# Redesigning a minibinder against an Anaerolineae peptidase

The target is a peptidase from an Anaerolineae bacterium, or possibly one domain of it.

Target sequence: MTQAICCCNREGLVLASDSLMLRELDGGRVERLTVRTLFALGPRAVVLTAGAPVGAEMVAQLAQWLQPRRLEDFEDLLALSRDFLAESYARHLRTGHGRHGAASENRHLYFILAGHEGRQPMPFAAVLLESEAGELPFKETRLGRVFTLPRRMVQEGHITRQIAEGVGLRELATSCRLALEHAAERNPEAIGGPFHVAMITQRGVEFLEGN

Starting binder sequence: MSEKELDEFLDFFDDAEEDLIRLIELKKSGKSVEDSNINLDNLDKTFIKLIKKIPKMLNEVDPDDKKARKELLYLYKQLKEAYKEFLKIKEESQ

Modelled complex:
Amino acid sequence: MTQAICCCNREGLVLASDSLMLRELDGGRVERLTVRTLFALGPRAVVLTAGAPVGAEMVAQLAQWLQPRRLEDFEDLLALSRDFLAESYARHLRTGHGRHGAASENRHLYFILAGHEGRQPMPFAAVLLESEAGELPFKETRLGRVFTLPRRMVQEGHITRQIAEGVGLRELATSCRLALEHAAERNPEAIGGPFHVAMITQRGVEFLEGN
Amino acid sequence: MSEKELDEFLDFFDDAEEDLIRLIELKKSGKSVEDSNINLDNLDKTFIKLIKKIPKMLNEVDPDDKKARKELLYLYKQLKEAYKEFLKIKEESQ
Repeated sequence: MTQAICCCNREGLVLASDSLMLRELDGGRVERLTVRTLFALGPRAVVLTAGAPVGAEMVAQLAQWLQPRRLEDFEDLLALSRDFLAESYARHLRTGHGRHGAASENRHLYFILAGHEGRQPMPFAAVLLESEAGELPFKETRLGRVFTLPRRMVQEGHITRQIAEGVGLRELATSCRLALEHAAERNPEAIGGPFHVAMITQRGVEFLEGN
Repeated sequence: MSEKELDEFLDFFDDAEEDLIRLIELKKSGKSVEDSNINLDNLDKTFIKLIKKIPKMLNEVDPDDKKARKELLYLYKQLKEAYKEFLKIKEESQ
């Protein structure tokens, strides 16, 4: 299970995740993989996935499809992404992968789509798409200013206080990376680096690497 | 209430929250929560201890410190919601 953070201050959005994925192989062996779960979808939007391993390929394909379109309107990106991801997951479920040895882990699939509309000052949105047990259509929820996946209320409290104290977006992004590092220390079997962090402002998407 | 006392409370809450997350993930994966190394009765007692501690902490905080009071009331609400989710898992496993 990927640990993810999504939060917002008046400057912009931060999305952060670990990169550890556990894949069950034939014979019950577990393989540790480093997997990219956070991608730019356009000039001021990103997608993050957590849960089922199939999500990583789905968001990579989504980004490959949408990046050349250079879409600025977040609601247009959301609508296209929703349809693409639902179609892709429906194909995955139909091909019998749901009966495969990873079926239980593949049934919890999450995406966070987040962005800034290019025409409006400071309009930030983050939307969670989720499926438990292979359900479609995805359950769709607009996220508040601080969200963790899985939910970690102590971590959300720390981040909320930093936002209330008025820390800048880069400091907030660093705090999110530290929160992921702390979570990995408590559960190294399920959470591990590298930790990927994206900041979204009206100027665009910036990915922090290792710092 | 001291900063050390608050930090110890938050560590205890964080540990209970980690155990709850592990139980939720096992249930979502279709696996038995009994396959965990988590003692459900001990976790129940831990949640109860945490829930009982918030009112004591509220009595110790400066009545004029409205930010500290608001934060403790928020934690109390979140802790009770976490406990309700835990109780659903415990009841279904029995």

All structures and outcomes here are computed predictions, and none has been checked by experiment.

## Round 1: E18R

Binder E18, on helix 1, forms a salt bridge with target R152 and a hydrogen bond with target N187. With E18R, binding would probably be severely compromised relative to the parent sequence, meaning the best design so far. The variant has no reliable docked position. The likely cause is a positive charge facing R152, which favors an acid.

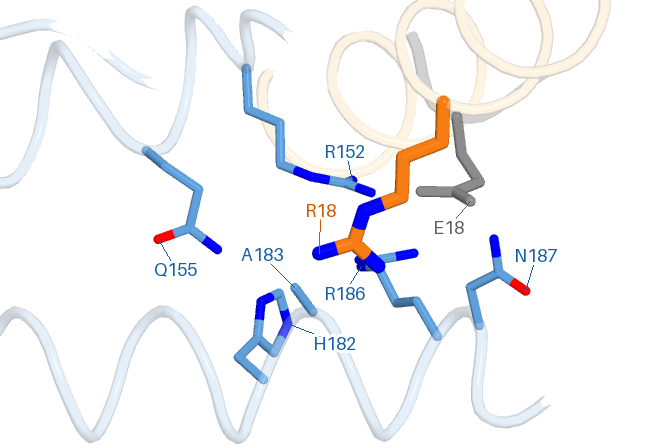
E18R overlaid on the parent's pose near target R152, R186 and N187, with the old side chain gray, the new one orange and target residues blue. In every panel, a dashed line is a polar contact in that particular model; the text counts only contacts that most of the models share.

## Round 2: E18G and Q78E

E18G removes the side chain that pairs with target R152, while Q78E changes a helix 3 residue resting against target M153. After both, the binder is predicted to lose affinity relative to the parent. Its placement is again uncertain. Either the missing salt bridge or a charge beside methionine could be responsible.

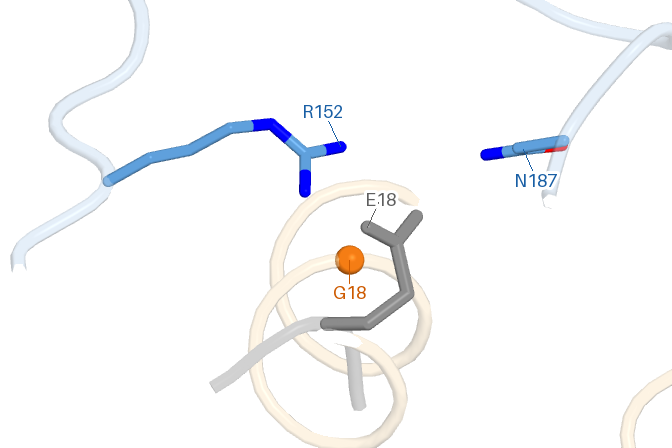
E18G with target R152 and N187.

## Round 3: R22Y

Binder R22, on helix 1, only grazes target R186 and N187. For R22Y, the prediction is a large regression from the parent. No dependable binding geometry emerges, and the arginine's slight contacts do not explain why.

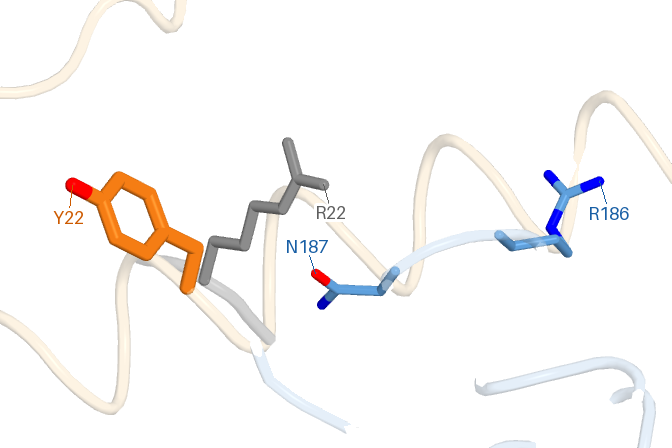
R22Y with target R186 and N187.

## Round 4: K28Q

Binder K28, on helix 1, lies against target H108, with a backbone-mediated hydrogen bond to it, another hydrogen bond to Y110 and a salt bridge to E132. With K28Q, binding would probably be about unchanged, and the parent stays. Glutamine keeps the H108 packing and the Y110 bond, which suggests the other two interactions are dispensable.

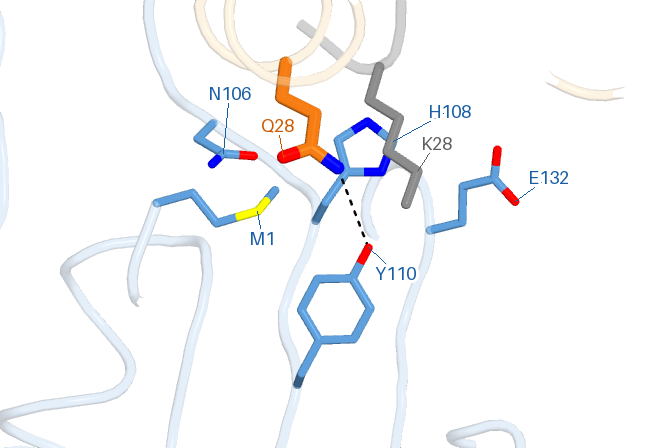
K28Q with target H108, Y110 and E132.

## Round 5: L10Q and K28N

Binder L10, on helix 1, sits against target V154, and K28 reaches target H108, Y110 and E132. After L10Q and K28N, the binder is expected to lose much of the parent's affinity. The variant cannot be placed with confidence. Glutamine is a polar partner for valine, and asparagine may be too short to reach Y110, but the two effects cannot be separated.

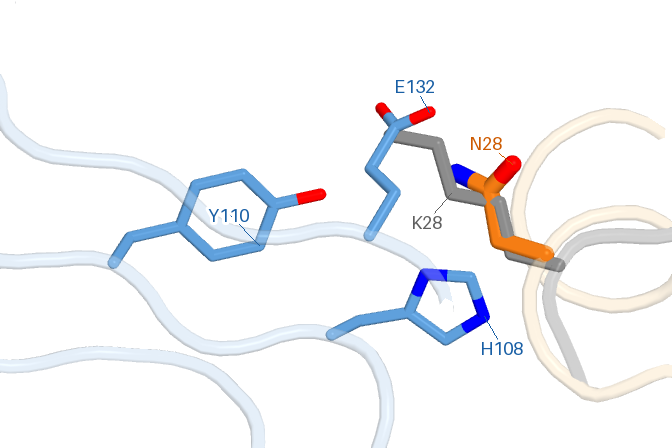
K28N overlaid on the parent's pose, with target H108, Y110 and E132.

## Round 6: E71S

Binder E71, on helix 3, lies along target R161 and forms a salt bridge with it. For E71S, the prediction is no real change, so the parent is kept. Serine makes no persistent target contact, while binder K31 gains a salt bridge to target E24. Either the R161 pair contributes little or the new pair compensates.

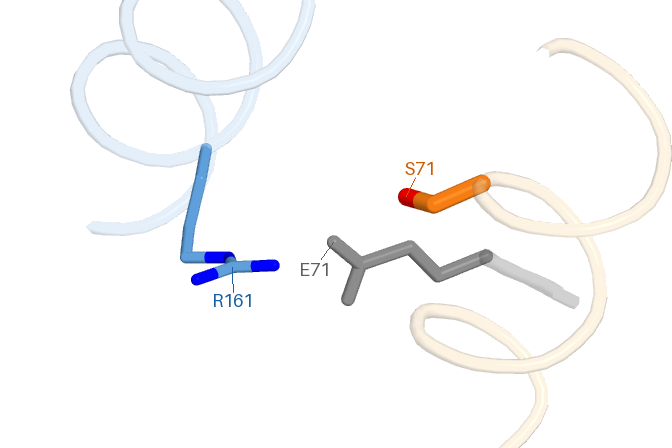
E71S with target R161.

## Round 7: L75Y

Binder L75, on helix 3, has no lasting contact with the target. With L75Y, binding would probably be greatly improved, and this variant becomes the parent sequence. The tyrosine settles against target G157, and binder Y74 gains a hydrogen bond to the backbone of target M153. Glycine leaves an open patch on the target helix, which a large ring can plausibly cover where leucine falls short.

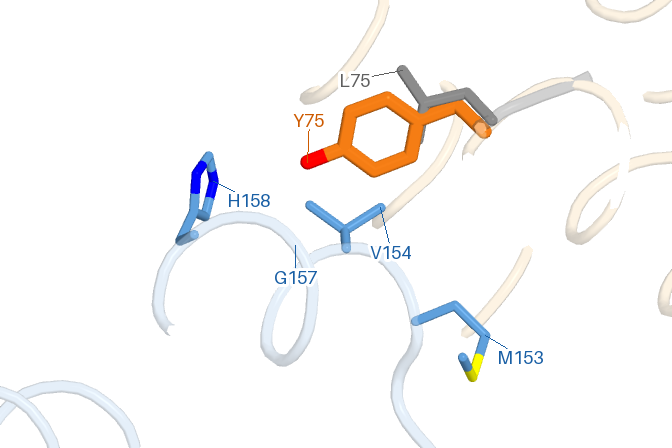
L75Y with target M153, V154, G157 and H158.

## Round 8: E18R

In the Y75 parent, binder E18 still pairs with target R152 and both touches and hydrogen-bonds to target N187. After E18R, the binder is predicted to lose affinity heavily. The arginine bonds to the backbone of target R186 but lies against the like-charged R152. Helix 1 also loses the packing of D14 against target R186 and of E25 against target M1, along with K28's backbone bond to target H108. Repulsion probably unsettles the whole helix.

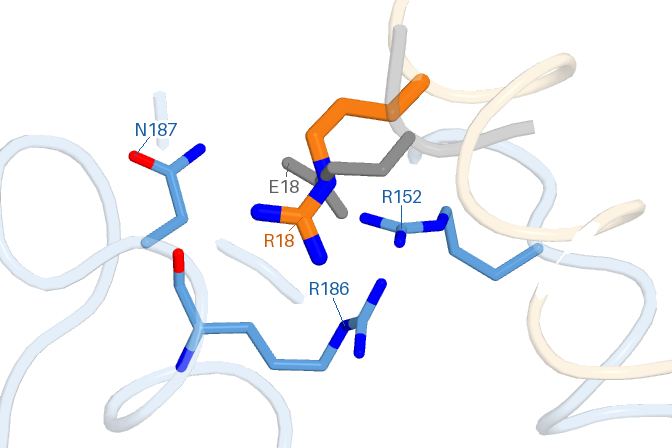
E18R with target R152, R186 and N187.

## Round 9: Y75H

Binder Y75 covers target G157. For Y75H, the prediction is a steep regression from the parent. Histidine only brushes target M153 and G157, and binder Y74 loses its bond to the M153 backbone, although binder E18 gains contact with target R186. The smaller, more polar ring apparently cannot fill the space.

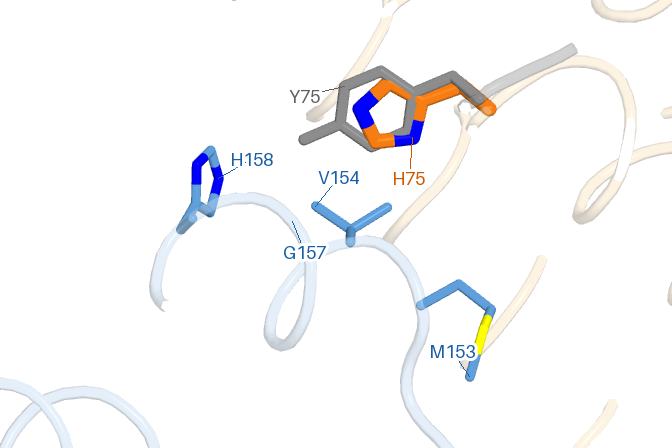
Y75H with target M153, V154, G157 and H158.

## Round 10: L6D

Binder L6, early in helix 1, makes only glancing contact with target R161. With L6D, binding would probably be badly compromised. The aspartate forms no salt bridge or other stable target contact. The contacts leave the size of the effect unexplained, though the leucine may support the binder's own fold.

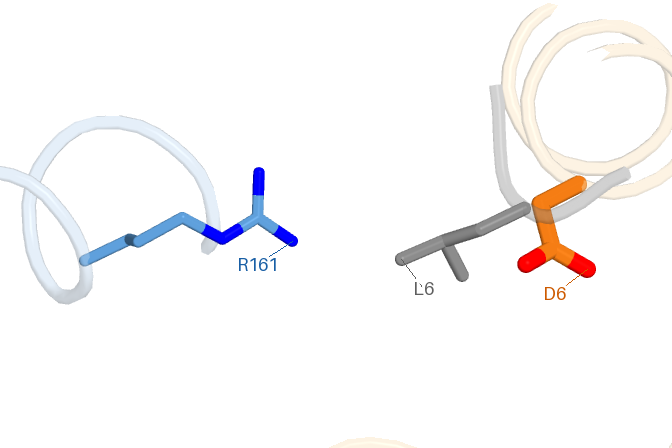
L6D with target R161.

## Round 11: Y75L and Q78M

Binder Y75 rests on target G157, and binder Q78 on target M153. After Y75L and Q78M, the binder is expected to show a large loss in affinity. Methionine keeps the M153 contact, but leucine no longer engages the target and binder Y74 loses its bond to the M153 backbone. Reversing round 7 is probably explanation enough, so we learn little about Q78M.

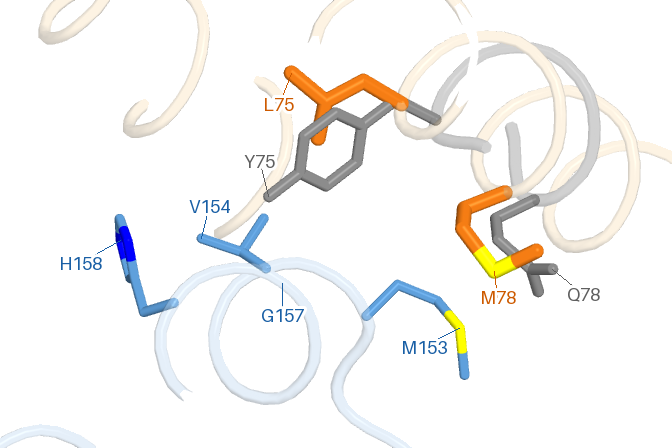
Y75L and Q78M with target M153, V154, G157 and H158.

## Round 12: K28R and Y74L

Binder K28 contacts target H108, Y110 and E132, while Y74, on helix 3, touches target G157 and bonds to the M153 backbone. For K28R with Y74L, the prediction is a major regression. Arginine hydrogen-bonds to target H108 and Y110 and adds a backbone-mediated bond to S104, but has no salt bridge to E132. Leucine touches M153 while giving up G157 and the hydrogen bond. Losing the ring is a plausible cause, although neither substitution is tested alone.

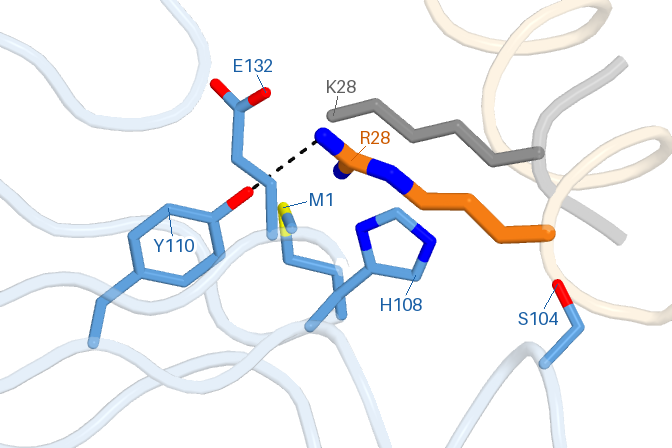
K28R with target S104, H108, Y110 and E132.

## Round 13: K28H

The parent's K28 still holds target H108, Y110 and E132. With K28H, binding would probably be compromised. Histidine retains only the packing against H108. Since glutamine keeps the Y110 hydrogen bond and is tolerated, losing that bond is the likeliest reason.

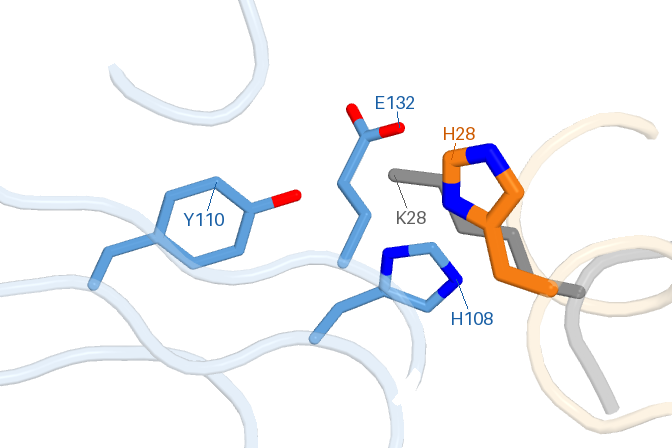
K28H with target H108, Y110 and E132.

## Round 14: E17Y

Binder E17, on helix 1, lies against target R152 and M153 and hydrogen-bonds to the backbone of M153 and V154. After E17Y, the binder is predicted to suffer a sharp loss in affinity. No trustworthy docking remains. A carboxylate suits backbone NH groups where a loop turns into a helix, and a bulky tyrosine presumably cannot take over that role.

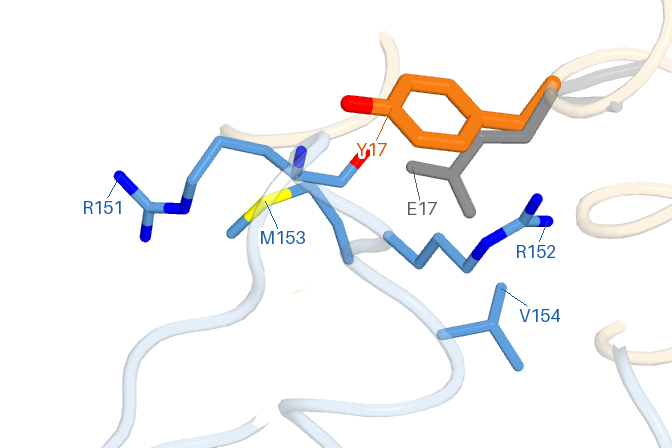
E17Y overlaid on the parent's pose, with target R151, R152, M153 and V154.

## Round 15: D14E and Y74F

Binder D14, on helix 1, touches target V154 and forms a salt bridge with R186, while binder Y74 contacts target G157 and the M153 backbone. For D14E with Y74F, the prediction is an improvement, and this variant becomes the parent sequence.

The longer glutamate keeps the aspartate's contacts and adds hydrogen bonds to target Q155 and H182. Phenylalanine lies against both M153 and G157, suggesting that the ring matters more than the hydroxyl. Binder E17 loses its bond to the target V154 backbone. The gain could come from either substitution or both.

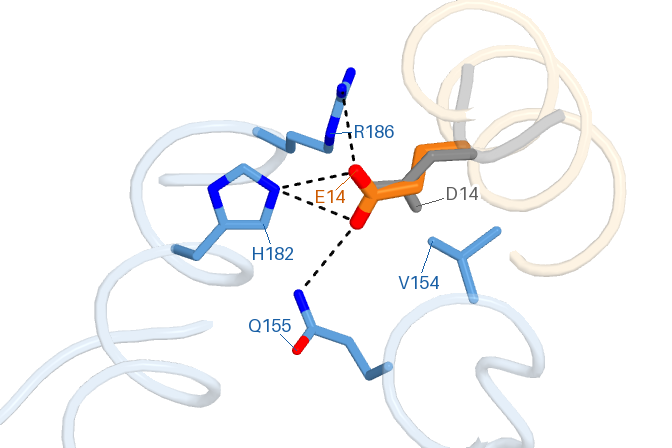
D14E with target V154, Q155, H182 and R186.

## Round 16: L10Y

Binder L10 sits against target V154. With L10Y, binding would probably be weakened. Tyrosine keeps V154 and reaches target H158. Binder F13 gains contact with target M153, binder E14 closes against H182, and binder E17 recovers its V154 bond, but binder F74 comes off M153. The added bulk may disturb helix 3, though the contacts do not clearly explain the loss.

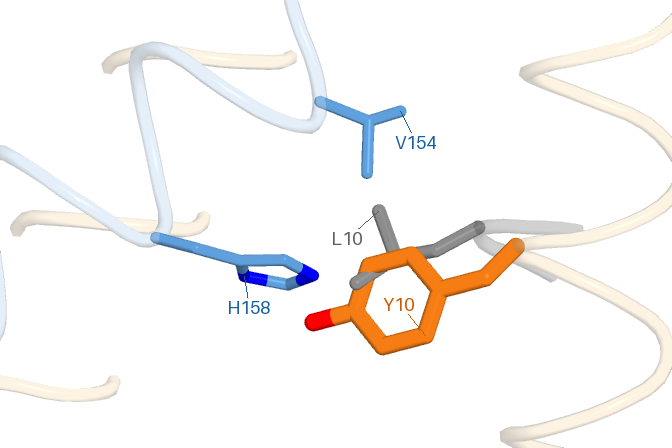
L10Y with target V154 and H158.

## The final design

The best design is that of round 15, carrying D14E, Y74F and L75Y. It is predicted to bind far better than the start, with a confidently modelled interface.

Final binder sequence: MSEKELDEFLDFFEDAEEDLIRLIELKKSGKSVEDSNINLDNLDKTFIKLIKKIPKMLNEVDPDDKKARKELLFYYKQLKEAYKEFLKIKEESQ

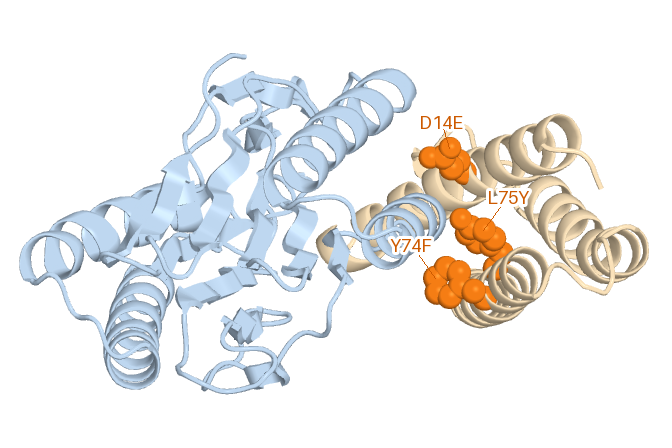
The final complex, with the target pale blue, the binder pale orange and the substituted side chains as orange spheres.

## What this target wants from a binder

The predictions favor an acidic face on binder helix 1. E18 pairs with target R152, E17 bonds to the target M153 backbone, and D11, E14 and D15 surround target R186, with E14 also reaching Q155 and H182. Arginine at 18 and tyrosine at 17 are strongly disfavored.

They also favor nonpolar cover for the neighboring target helix. Binder L10 and F13 meet V154, while F74 and Y75 lie over G157. Tyrosine at 75 is the clearest single gain, and neither leucine nor histidine replaces it. Position 74 appears to want a ring, whereas leucine does better than tyrosine at 10.

At binder position 28, the predictions favor a long, flexible polar side chain that reaches target Y110, such as lysine or glutamine, over histidine. The salt bridge from binder E71 appears optional. Binder L6 and R22 are best left alone, since the substitution tried at each is predicted to be costly despite their minimal contact with the target.